Client: My target is a response regulator receiver protein from Pirellulaceae, possibly just one domain of it: MKSTVLFLSGDLIFASRVRAACESADKTFSLAGRLPEELNEDVGWVIVDLSTRNGVVAELMPTVSRVCPEARVVAYGPHVQVARLKGAREAGVPTVLTRGQFDAGLSSMFAD

My starting binder is this nanobody: QVQLVESGGGSVQAGGSLRLSCAASGSTELLGSYGWFRQAPGKEREGVAALSEEDGLTYYADSVKGRFTVSLDNAKNTVYLQMNSLKPEDTALYYCAAAEDWGSTKDGSISKFYWGQGTQVTVSA

Predicted starting complex, target first:
């Protein structure tokens, strides 16, 4: 079974670009509003769009630790939303990027 | 399962308007995000407009910003794309897309992404 990239975002336009990057790396792409408490798939990445899903951040890392502890967790947001970026770092998200940084790294992000 | 059916396409002169509709049927209570995409001949499919029901945010491609408006009628499970000030470069096959929100599923499964079959929009100079 291919590893899954779980993209937590309401922005379907940018989601199509993330999906293309997943397909290029032979990963399954899944779009959702939040990380559920139970998973049936091998989730290798959890990506959070802080501009549309900042509200999931408080429970994100505890939930990841329970349901997909080996997943790489990335949050990104507009550079002007300093409080959201800082909040994600304080919640323990290992990788917090501006949207520009995330976009710039997207083509190689899911390579093994 | 969800089915998406687009309608409202057609031919108009430059400067004209069209309103596209996308009727969702089936397990529509699971949906949380909607979008419109388009594909012109010889080009890749591109995102045009999107709406997130949970946070109320809308998104637009730069090329349509100020001219197109996406909206949702929850009572009819129908998403709309109002297209004003149409240009010949807007000519394309327009697709509706929708995604499930995991908060709507009770079995914890990974959410689904759905596509319609498309509706043609042709804008004459």
């Amino acid at each position: 079974m291919k590893s899954t990239v779980l993209f937590l975002s309401g922005d379907l336009i940018f989601a199509s670009r993330v999906r293309a990057a997943c397909e290029s790396a032979d990963k399954t792409f899944s779009l959702a509003g939040r990380l559920p408490e139970e998973l049936n798939e091998d989730v290798g990445w959890v990506i959070v769009d802080l501009s549309t899903r900042n509200g999931v951040v408080a429970e994100l890392m505890p939930t990841v630790s329970r349901v997909c502890p080996e997943a790489r967790v990335v949050a990104y947001g507009p550079h002007v939303q300093v409080a959201r970026l800082k909040g994600a770092r304080e919640a323990g998200v290992p990788t917090v990027l501006t949207r520009g940084q995330f976009d710039a790294g997207l083509s190689s992000m899911f390579a093994d | 399962q969800v089915q998406l059916v687009e309608s409202g396409g057609g031919s108009v002169q430059a400067g004209g308007s069209l309103r596209l509709s996308c009727a969702a049927s089936g397990s529509t209570e699971l949906l949380g995000s909607y979008g419109w995409f388009r594909q012109a001949p010889g080009k890749e499919r591109e995102g045009v407009a999107a709406l997130s029901e949970e946070d109320g945010l809308t998104y637009y491609a730069d090329s349509v910003k100020g001219r197109f408006t996406v909206s949702l009628d929850n009572a009819k499970n129908t998403v709309y794309l109002q297209m004003n000030s149409l240009k010949p470069e807007d000519t394309a096959l327009y697709y509706c897309a929708a995604a499930e929100d995991w908060g709507s599923t009770k079995d914890g499964s990974i959410s689904k992404f759905y596509w319609g079959q498309g509706t043609q929009v042709t804008v004459s100079a």

How does it sit?

Consultant: All the structures and binding effects here are computed estimates that only experiments could confirm. Numbering runs sequentially along each chain, without an antibody scheme.

The binder's Ser33, Phe37, Ala50 and Phe113 gather around the target's helical Leu12. In CDR2, Glu54 and Asp55 form salt bridges with target Arg53, while Tyr59 rests against target Asp11 and Thr52. In CDR3, Trp102 covers a largely hydrophobic patch including target Leu6, Pro36 and Leu39, and Ser111 hydrogen-bonds to the target strand at Ser30 and Leu31. Each candidate carries substitutions in the binder and is compared with the reference, the best design so far.

Client: Should glycine 35 to lysine with leucine 57 to phenylalanine be avoided?

Consultant: Yes, predicted binding drops. Gly35 in CDR1 only grazes target Leu12, and Leu57 in CDR2 brushes target Ser51 and Thr52. The candidate has no reliable pose, so crowding by either larger side chain is only a guess.

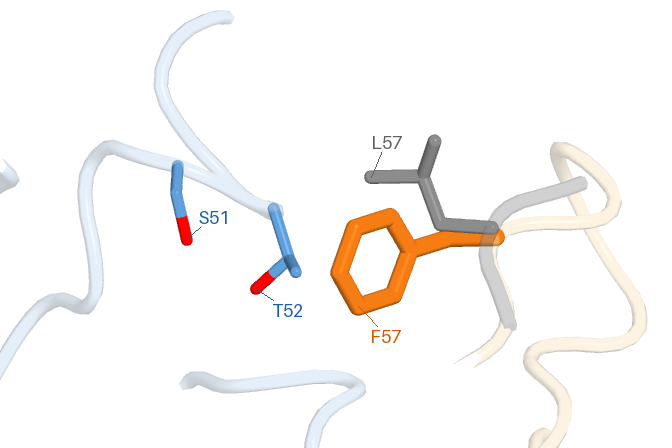
Leucine 57 to phenylalanine, overlaid on the reference pose by target Ser51 and Thr52, with the old side chain gray, the new one orange and target residues blue. Here and below, any dashes link polar atoms that lie close in one sampled model; the text counts only contacts that most of the models share.

Client: Tighter or looser binding after alanine 50 to methionine and tryptophan 102 to valine?

Consultant: Looser, the prediction says, with no settled placement. Valine probably cannot span tryptophan's broad patch, but methionine may also crowd target Leu12 and Ile13, where Ala50 fits.

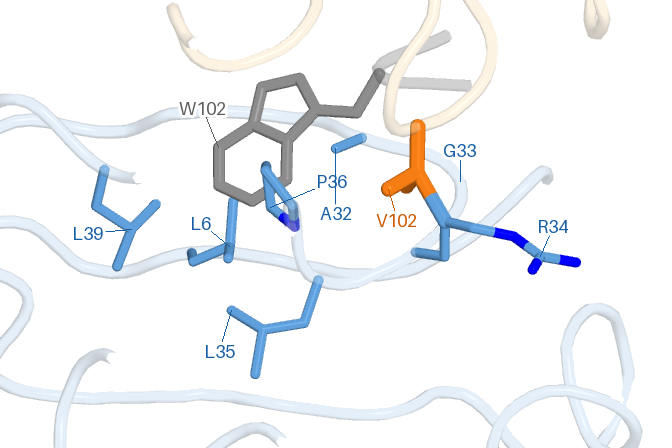
Tryptophan 102 to valine, with target Leu6, Ala32, Pro36 and Leu39.

Client: Does glycine 35 to asparagine with serine 111 to asparagine reduce binding?

Consultant: Yes, it reduces predicted binding and leaves the pose uncertain. Asparagine may be too long to repeat Ser111's hydrogen bond to the target's Leu31 backbone, or too polar beside target Leu12.

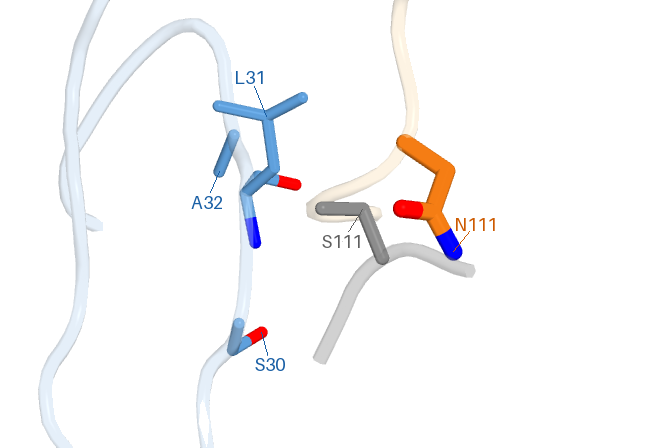
Serine 111 to asparagine, with target Ser30, Leu31 and Ala32.

Client: Tell me plainly whether glycine 35 to leucine with serine 52 to aspartate helps or harms.

Consultant: It harms modelled binding, and no dependable pose emerges. Ser52 lies against target Gly10, where a charge may be hard to bury. Leucine suits target Leu12 chemically, but may lack room at position 35.

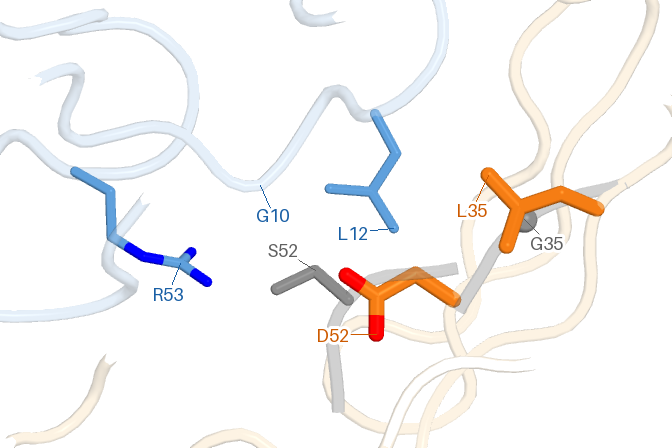
Serine 52 to aspartate and glycine 35 to leucine, with target Gly10, Leu12 and Arg53.

Client: Do tyrosine 34 to glutamate, tyrosine 59 to methionine and serine 109 to isoleucine leave binding intact?

Consultant: Yes, predicted binding is essentially untouched. Position 34 still only skims target Leu12. Met59 keeps target Asp11 but loses Thr52, while Ile109 finds target Leu6 and Pro36, which Ser109 does not reach. Binder Ser33 gains a hydrogen bond to target Gly10's backbone, and Ala50 leaves target Leu12. Gains and losses may cancel, and the starting design remains the reference.

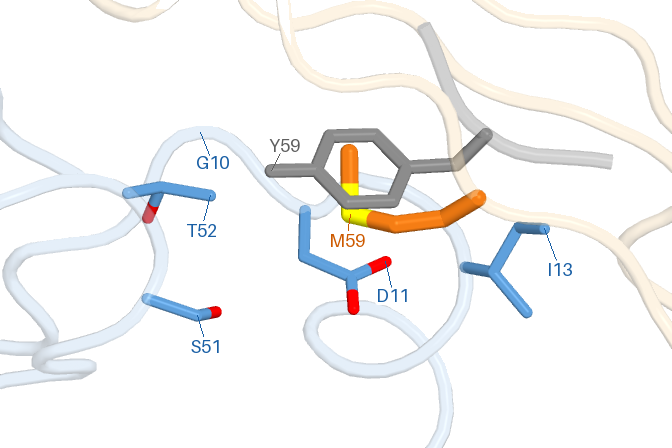
Tyrosine 59 to methionine, with target Asp11, Ile13 and Thr52.

Client: Should I avoid serine 52 to tyrosine with serine 111 to glutamine?

Consultant: Yes, expected binding falls, with no convincing pose. Both serines sit close to the target, at Gly10 and the Leu31 backbone respectively, so either replacement may be too bulky.

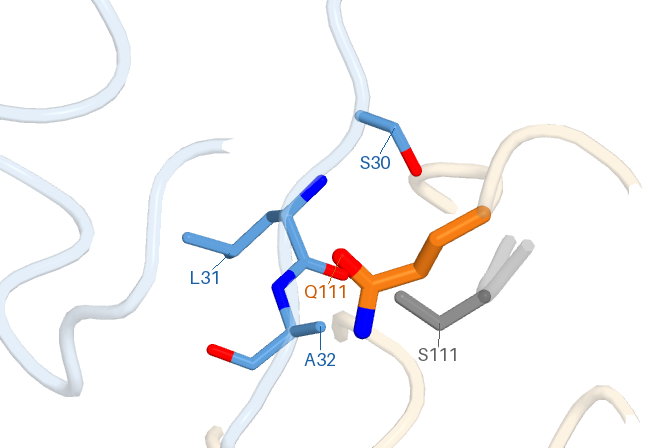
Serine 111 to glutamine, overlaid on the reference pose by target Ser30, Leu31 and Ala32.

Client: Is binding tighter or looser with glycine 35 to leucine and glycine 108 to proline?

Consultant: Looser in the model, and the placement is unclear. Gly108 skirts the target loop from Glu38 to Asn40, and proline could restrict CDR3 there. However, every candidate enlarging Gly35 has lost ground, always alongside another substitution.

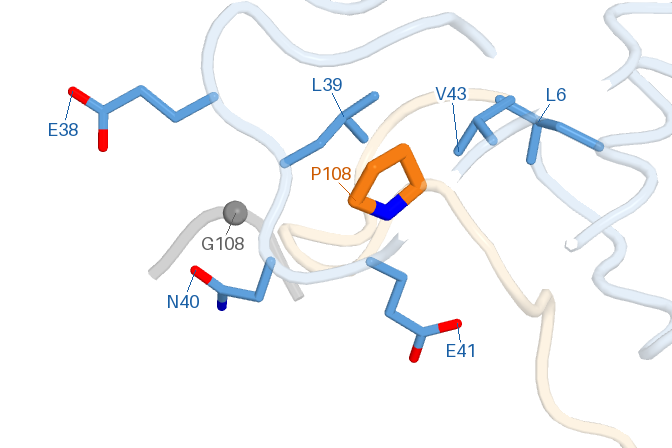
Glycine 108 to proline, overlaid on the reference pose by target Glu38, Leu39 and Asn40.

Client: Do tyrosine 59 to phenylalanine and glycine 108 to serine reduce binding?

Consultant: No, they increase predicted binding, and this becomes the reference. Phe59 keeps target Asp11 and Thr52, so those contacts evidently need no hydroxyl. Ser108 makes no lasting contact where glycine made faint ones. Elsewhere, binder Ser33 gains a hydrogen bond to target Arg53, and Ser52 meets target Thr52. The fit may be closer, but neither substitution can be credited alone.

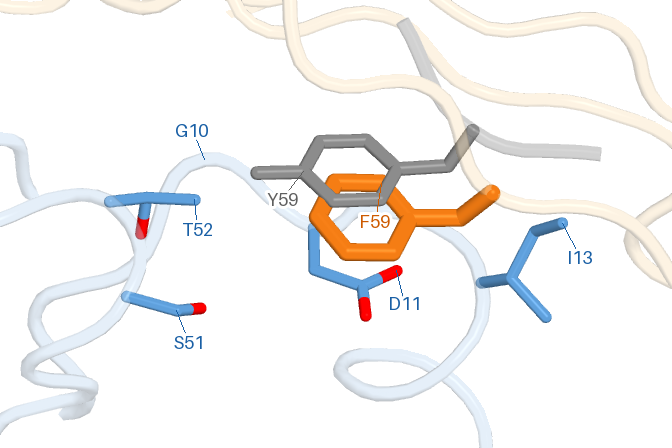
Tyrosine 59 to phenylalanine, with target Asp11, Ile13 and Thr52.

Client: Plainly, do phenylalanine 59 to tyrosine, serine 111 to alanine and phenylalanine 113 to isoleucine help or harm?

Consultant: They harm predicted binding badly, leaving no trustworthy pose. Ser111, now against target Ala32, loses its hydroxyl, while position 59 regains one. Phe113 gives up the ring that covers target Leu12 and Leu31. Any of these could matter.

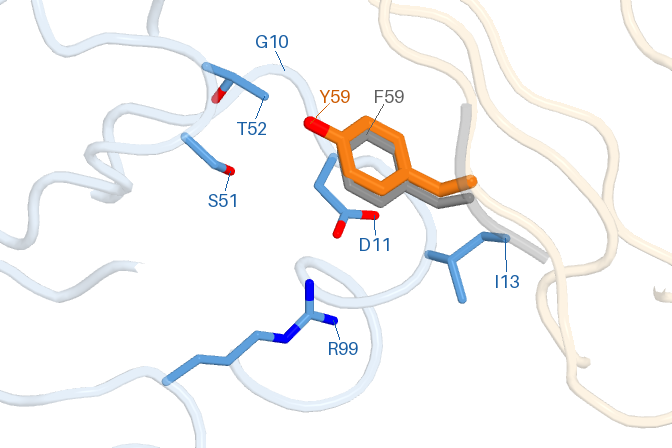
Phenylalanine 59 to tyrosine, with target Asp11, Ile13 and Thr52.

Client: Does binding survive leucine 51 to serine, serine 109 to glutamine and serine 111 to tyrosine?

Consultant: It is predicted to be impaired, with the pose unresolved. Leu51 and Ser109 hardly reach the target. Tyrosine may not fit Ser111's place by target Ala32, though losing Leu51 could also unsettle the binder's fold.

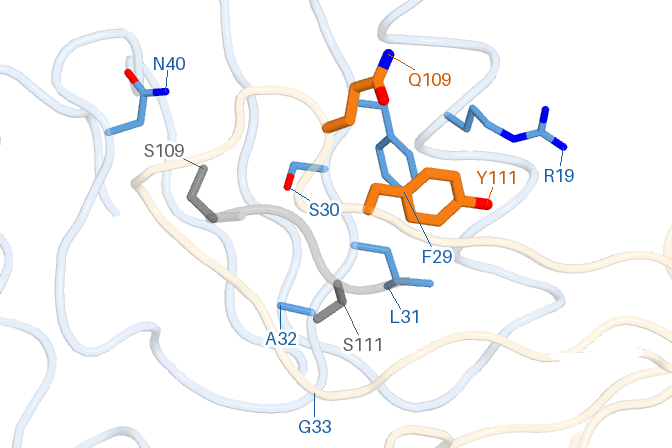
Serine 111 to tyrosine and serine 109 to glutamine, with target Ser30, Leu31, Ala32 and Asn40.

Client: Should serine 33 to aspartate, tyrosine 34 to lysine and aspartate 107 to glutamine be avoided?

Consultant: No, they boost predicted binding greatly, giving a new reference. Asp33 keeps target Gly10 and Leu12, and turns serine's hydrogen bond with target Arg53 into a salt bridge. Asp107 has no stable contact, whereas Gln107 hydrogen-bonds to the backbone of target Glu38 and Asn40 and lies against Leu39 and Asn40. A longer, neutral amide plausibly suits that acidic loop. Lys34, like tyrosine, scarcely meets target Leu12.

The pose also shifts. Binder Leu31, Phe37 and Trp102 gain target Leu31, Ile13 and Leu6 respectively, while Phe37 and Ala50 leave target Leu12, and Asp101 loses a salt bridge to target Arg53. The gain belongs to the three substitutions together.

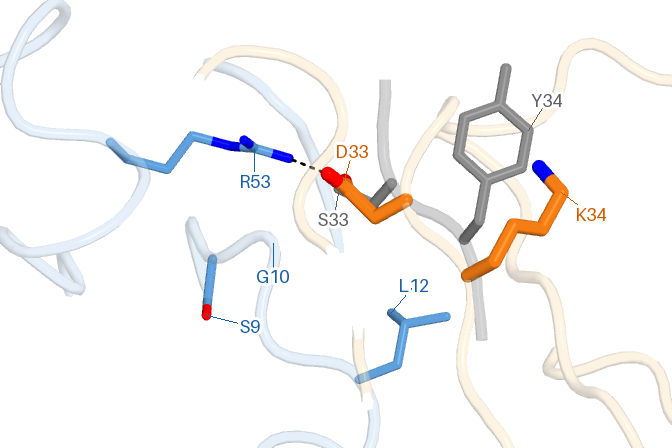
Serine 33 to aspartate and tyrosine 34 to lysine, with target Gly10, Leu12 and Arg53.

Client: Tighter or looser after phenylalanine 59 to tyrosine and serine 109 to glycine?

Consultant: Much looser by prediction, without a credible pose. Ser109 has no steady target partner, but glycine could make CDR3 floppier. Tyrosine adds a hydroxyl near target Asp11 and Thr52, although the starting design accommodates it.

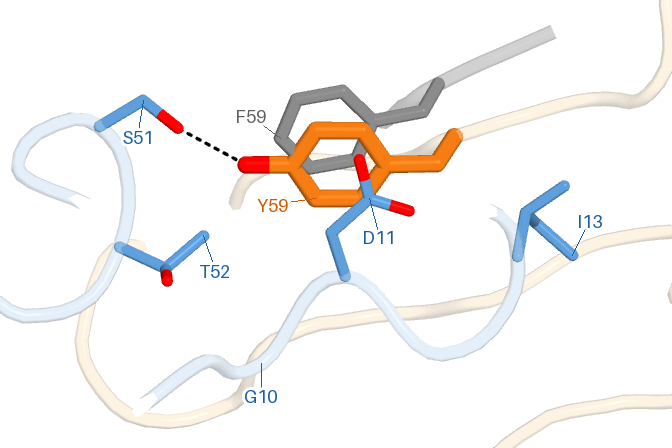
Phenylalanine 59 to tyrosine, with target Gly10, Asp11 and Thr52.

Client: Do phenylalanine 59 to tyrosine, serine 109 to glycine and phenylalanine 113 to glutamate reduce binding?

Consultant: Yes, computed binding falls sharply, again with no clear pose. Phe113 now lies against target Ala15, Arg19, Phe29 and Leu31, a mostly nonpolar site that should disfavor glutamate despite the arginine. But the other two substitutions already do badly without it.

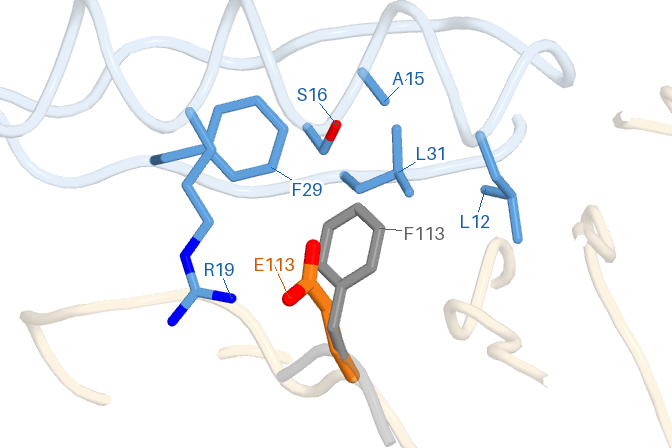
Phenylalanine 113 to glutamate, overlaid on the reference pose by target Ala15, Arg19, Phe29 and Leu31.

Client: Tell me whether glycine 103 to tyrosine with serine 109 to glycine helps or harms.

Consultant: It harms predicted binding severely. Gly103 brushes target Ala32 and Pro36, but neither new residue holds a contact. Neighboring Trp102 loses target Leu6 and Leu39 and its hydrogen bond to target Ser30, suggesting that the loop no longer presents it well.

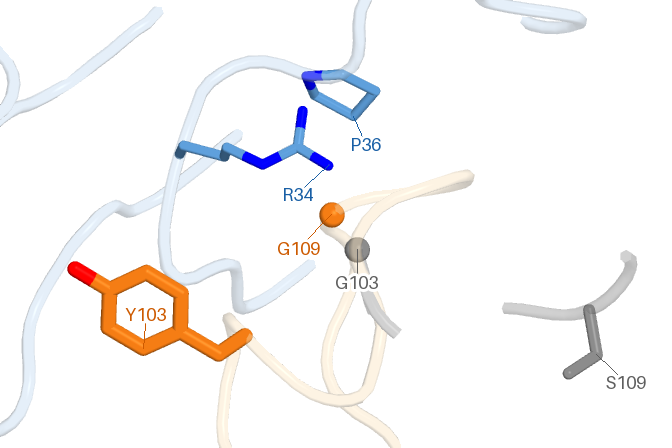
Glycine 103 to tyrosine and serine 109 to glycine, with the old binder overlaid on the new pose by target Arg34 and Pro36.

Client: Do phenylalanine 59 to tyrosine and isoleucine 110 to leucine leave binding intact?

Consultant: No, modelled binding is greatly impaired and the pose is undetermined. Ile110 rests on target Thr28, and Phe59 on target Asp11 and Thr52. Both substitutions are conservative, and the contacts do not explain so large a drop.

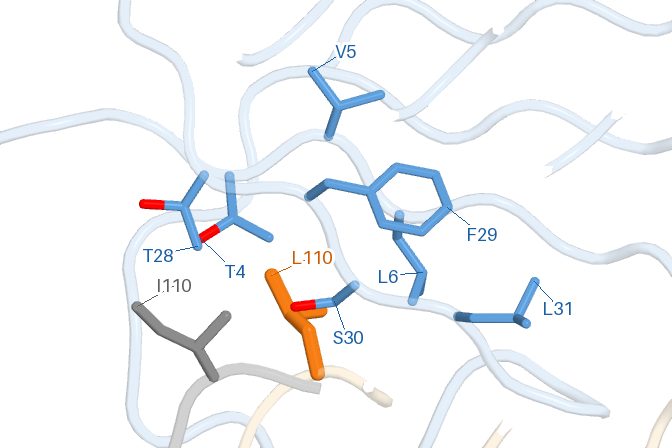
Isoleucine 110 to leucine, overlaid on the reference pose by target Leu6, Thr28 and Ser30.

Client: Is leucine 57 to alanine with serine 109 to glycine one to avoid?

Consultant: Yes, expected binding drops steeply. Alanine loses Leu57's contact with target Ser51, and Gly109 only grazes target Leu6 and Ser30. Ala50 regains target Leu12, but binder Leu31 leaves target Leu31, Phe37 leaves target Ile13, and Trp102 loses its hydrogen bond to target Ser30. The disturbance seems to spread across the interface.

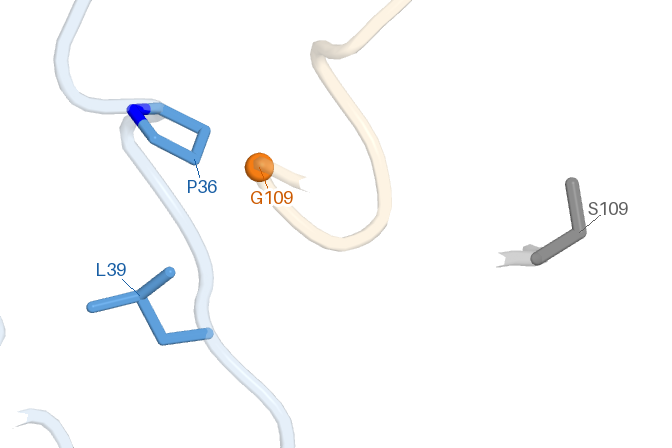
Serine 109 to glycine, with the old binder overlaid on the new pose by target Pro36 and Leu39.

Client: Tighter or looser with phenylalanine 59 to tyrosine and glycine 103 to tyrosine?

Consultant: Far looser in the prediction, with no firm placement. A ring at 103 may disrupt the loop near target Ala32 and Pro36. Every return to Tyr59, beside target Asp11 and Thr52, has also fared badly, though it never comes alone.

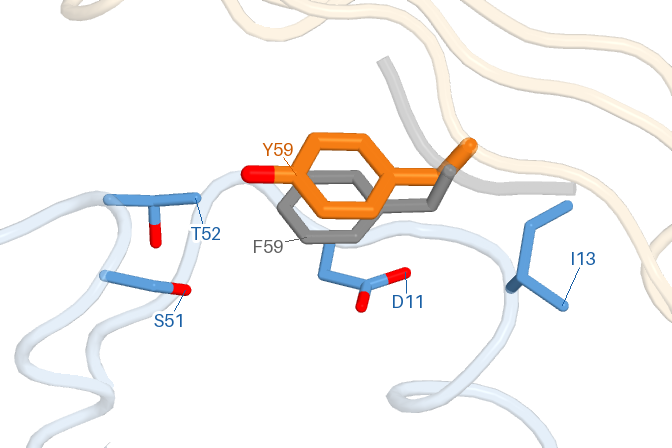
Phenylalanine 59 to tyrosine, with target Asp11, Ser51 and Thr52.

Client: Do alanine 97 to methionine, glycine 103 to arginine and phenylalanine 113 to proline reduce binding?

Consultant: Yes, they greatly reduce predicted binding. Met97 settles against target Leu12, which alanine only skims, but Arg103 finds no partner and Pro113 loses all of phenylalanine's contacts. The pose shifts, and Phe37 leaves target Ile13 and Ser16. New contacts, including Trp102 against target Arg53, apparently cannot compensate.

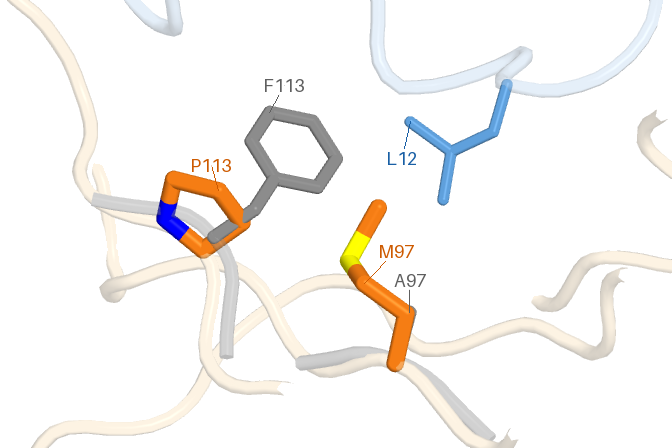
Phenylalanine 113 to proline and alanine 97 to methionine, with the old binder overlaid on the new pose by target Leu12.

Client: Do serine 52 to tryptophan, phenylalanine 59 to histidine and aspartate 101 to serine help or harm?

Consultant: They harm computed binding heavily, and no reliable pose remains. Tryptophan may crowd Ser52's site at target Gly10 and Thr52, histidine makes position 59 more polar, and serine may not preserve Asp101's hydrogen bond to target Gly33's backbone.

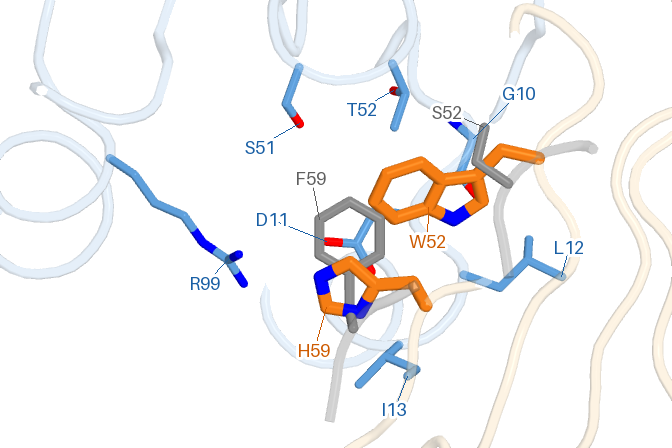
Serine 52 to tryptophan and phenylalanine 59 to histidine, with target Gly10, Asp11 and Thr52.

Client: Which design is best overall?

Consultant: The one carrying Asp33, Lys34, Phe59, Gln107 and Ser108. It is predicted to bind far better than the start, with moderate confidence in its interface.

Its sequence is: QVQLVESGGGSVQAGGSLRLSCAASGSTELLGDKGWFRQAPGKEREGVAALSEEDGLTFYADSVKGRFTVSLDNAKNTVYLQMNSLKPEDTALYYCAAAEDWGSTKQSSISKFYWGQGTQVTVSA

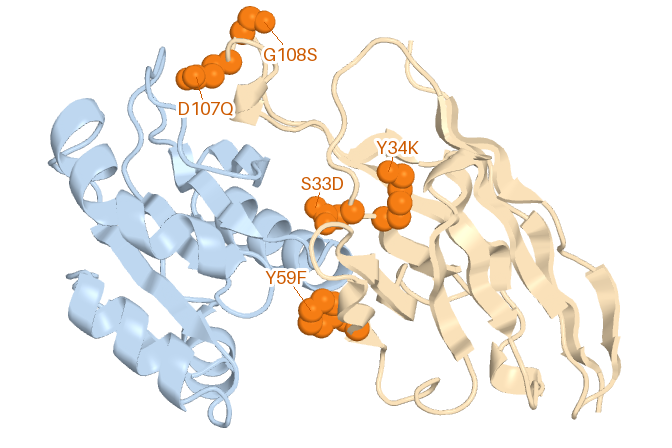
The whole final complex, with the target pale blue, the binder pale orange and side chains that differ from the start as orange spheres.

Client: What does this target want from a binder?

Consultant: The predictions favor acidic side chains at binder positions 33 and 54, facing target Arg53, and a neutral amide at 107 for the backbone of target Glu38 and Asn40. They favor large aromatics on the nonpolar surfaces: Trp102 over target Leu6, Pro36 and Leu39, Phe113 against target Ala15, Phe29 and Leu31, and Phe37 on the target helix at Ile13 and Ser16. Against target Asp11 and Thr52, they lean toward phenylalanine at 59. Small serines suit position 52, by target Gly10, and position 111, by the target's Leu31 backbone.

They disfavor enlarging binder Gly35, Ser52, Gly103 or Ser111, removing the rings at 102 or 113, placing glycine at 109, and restoring Tyr59. Since every substitution comes with others, these preferences are inferred from combinations.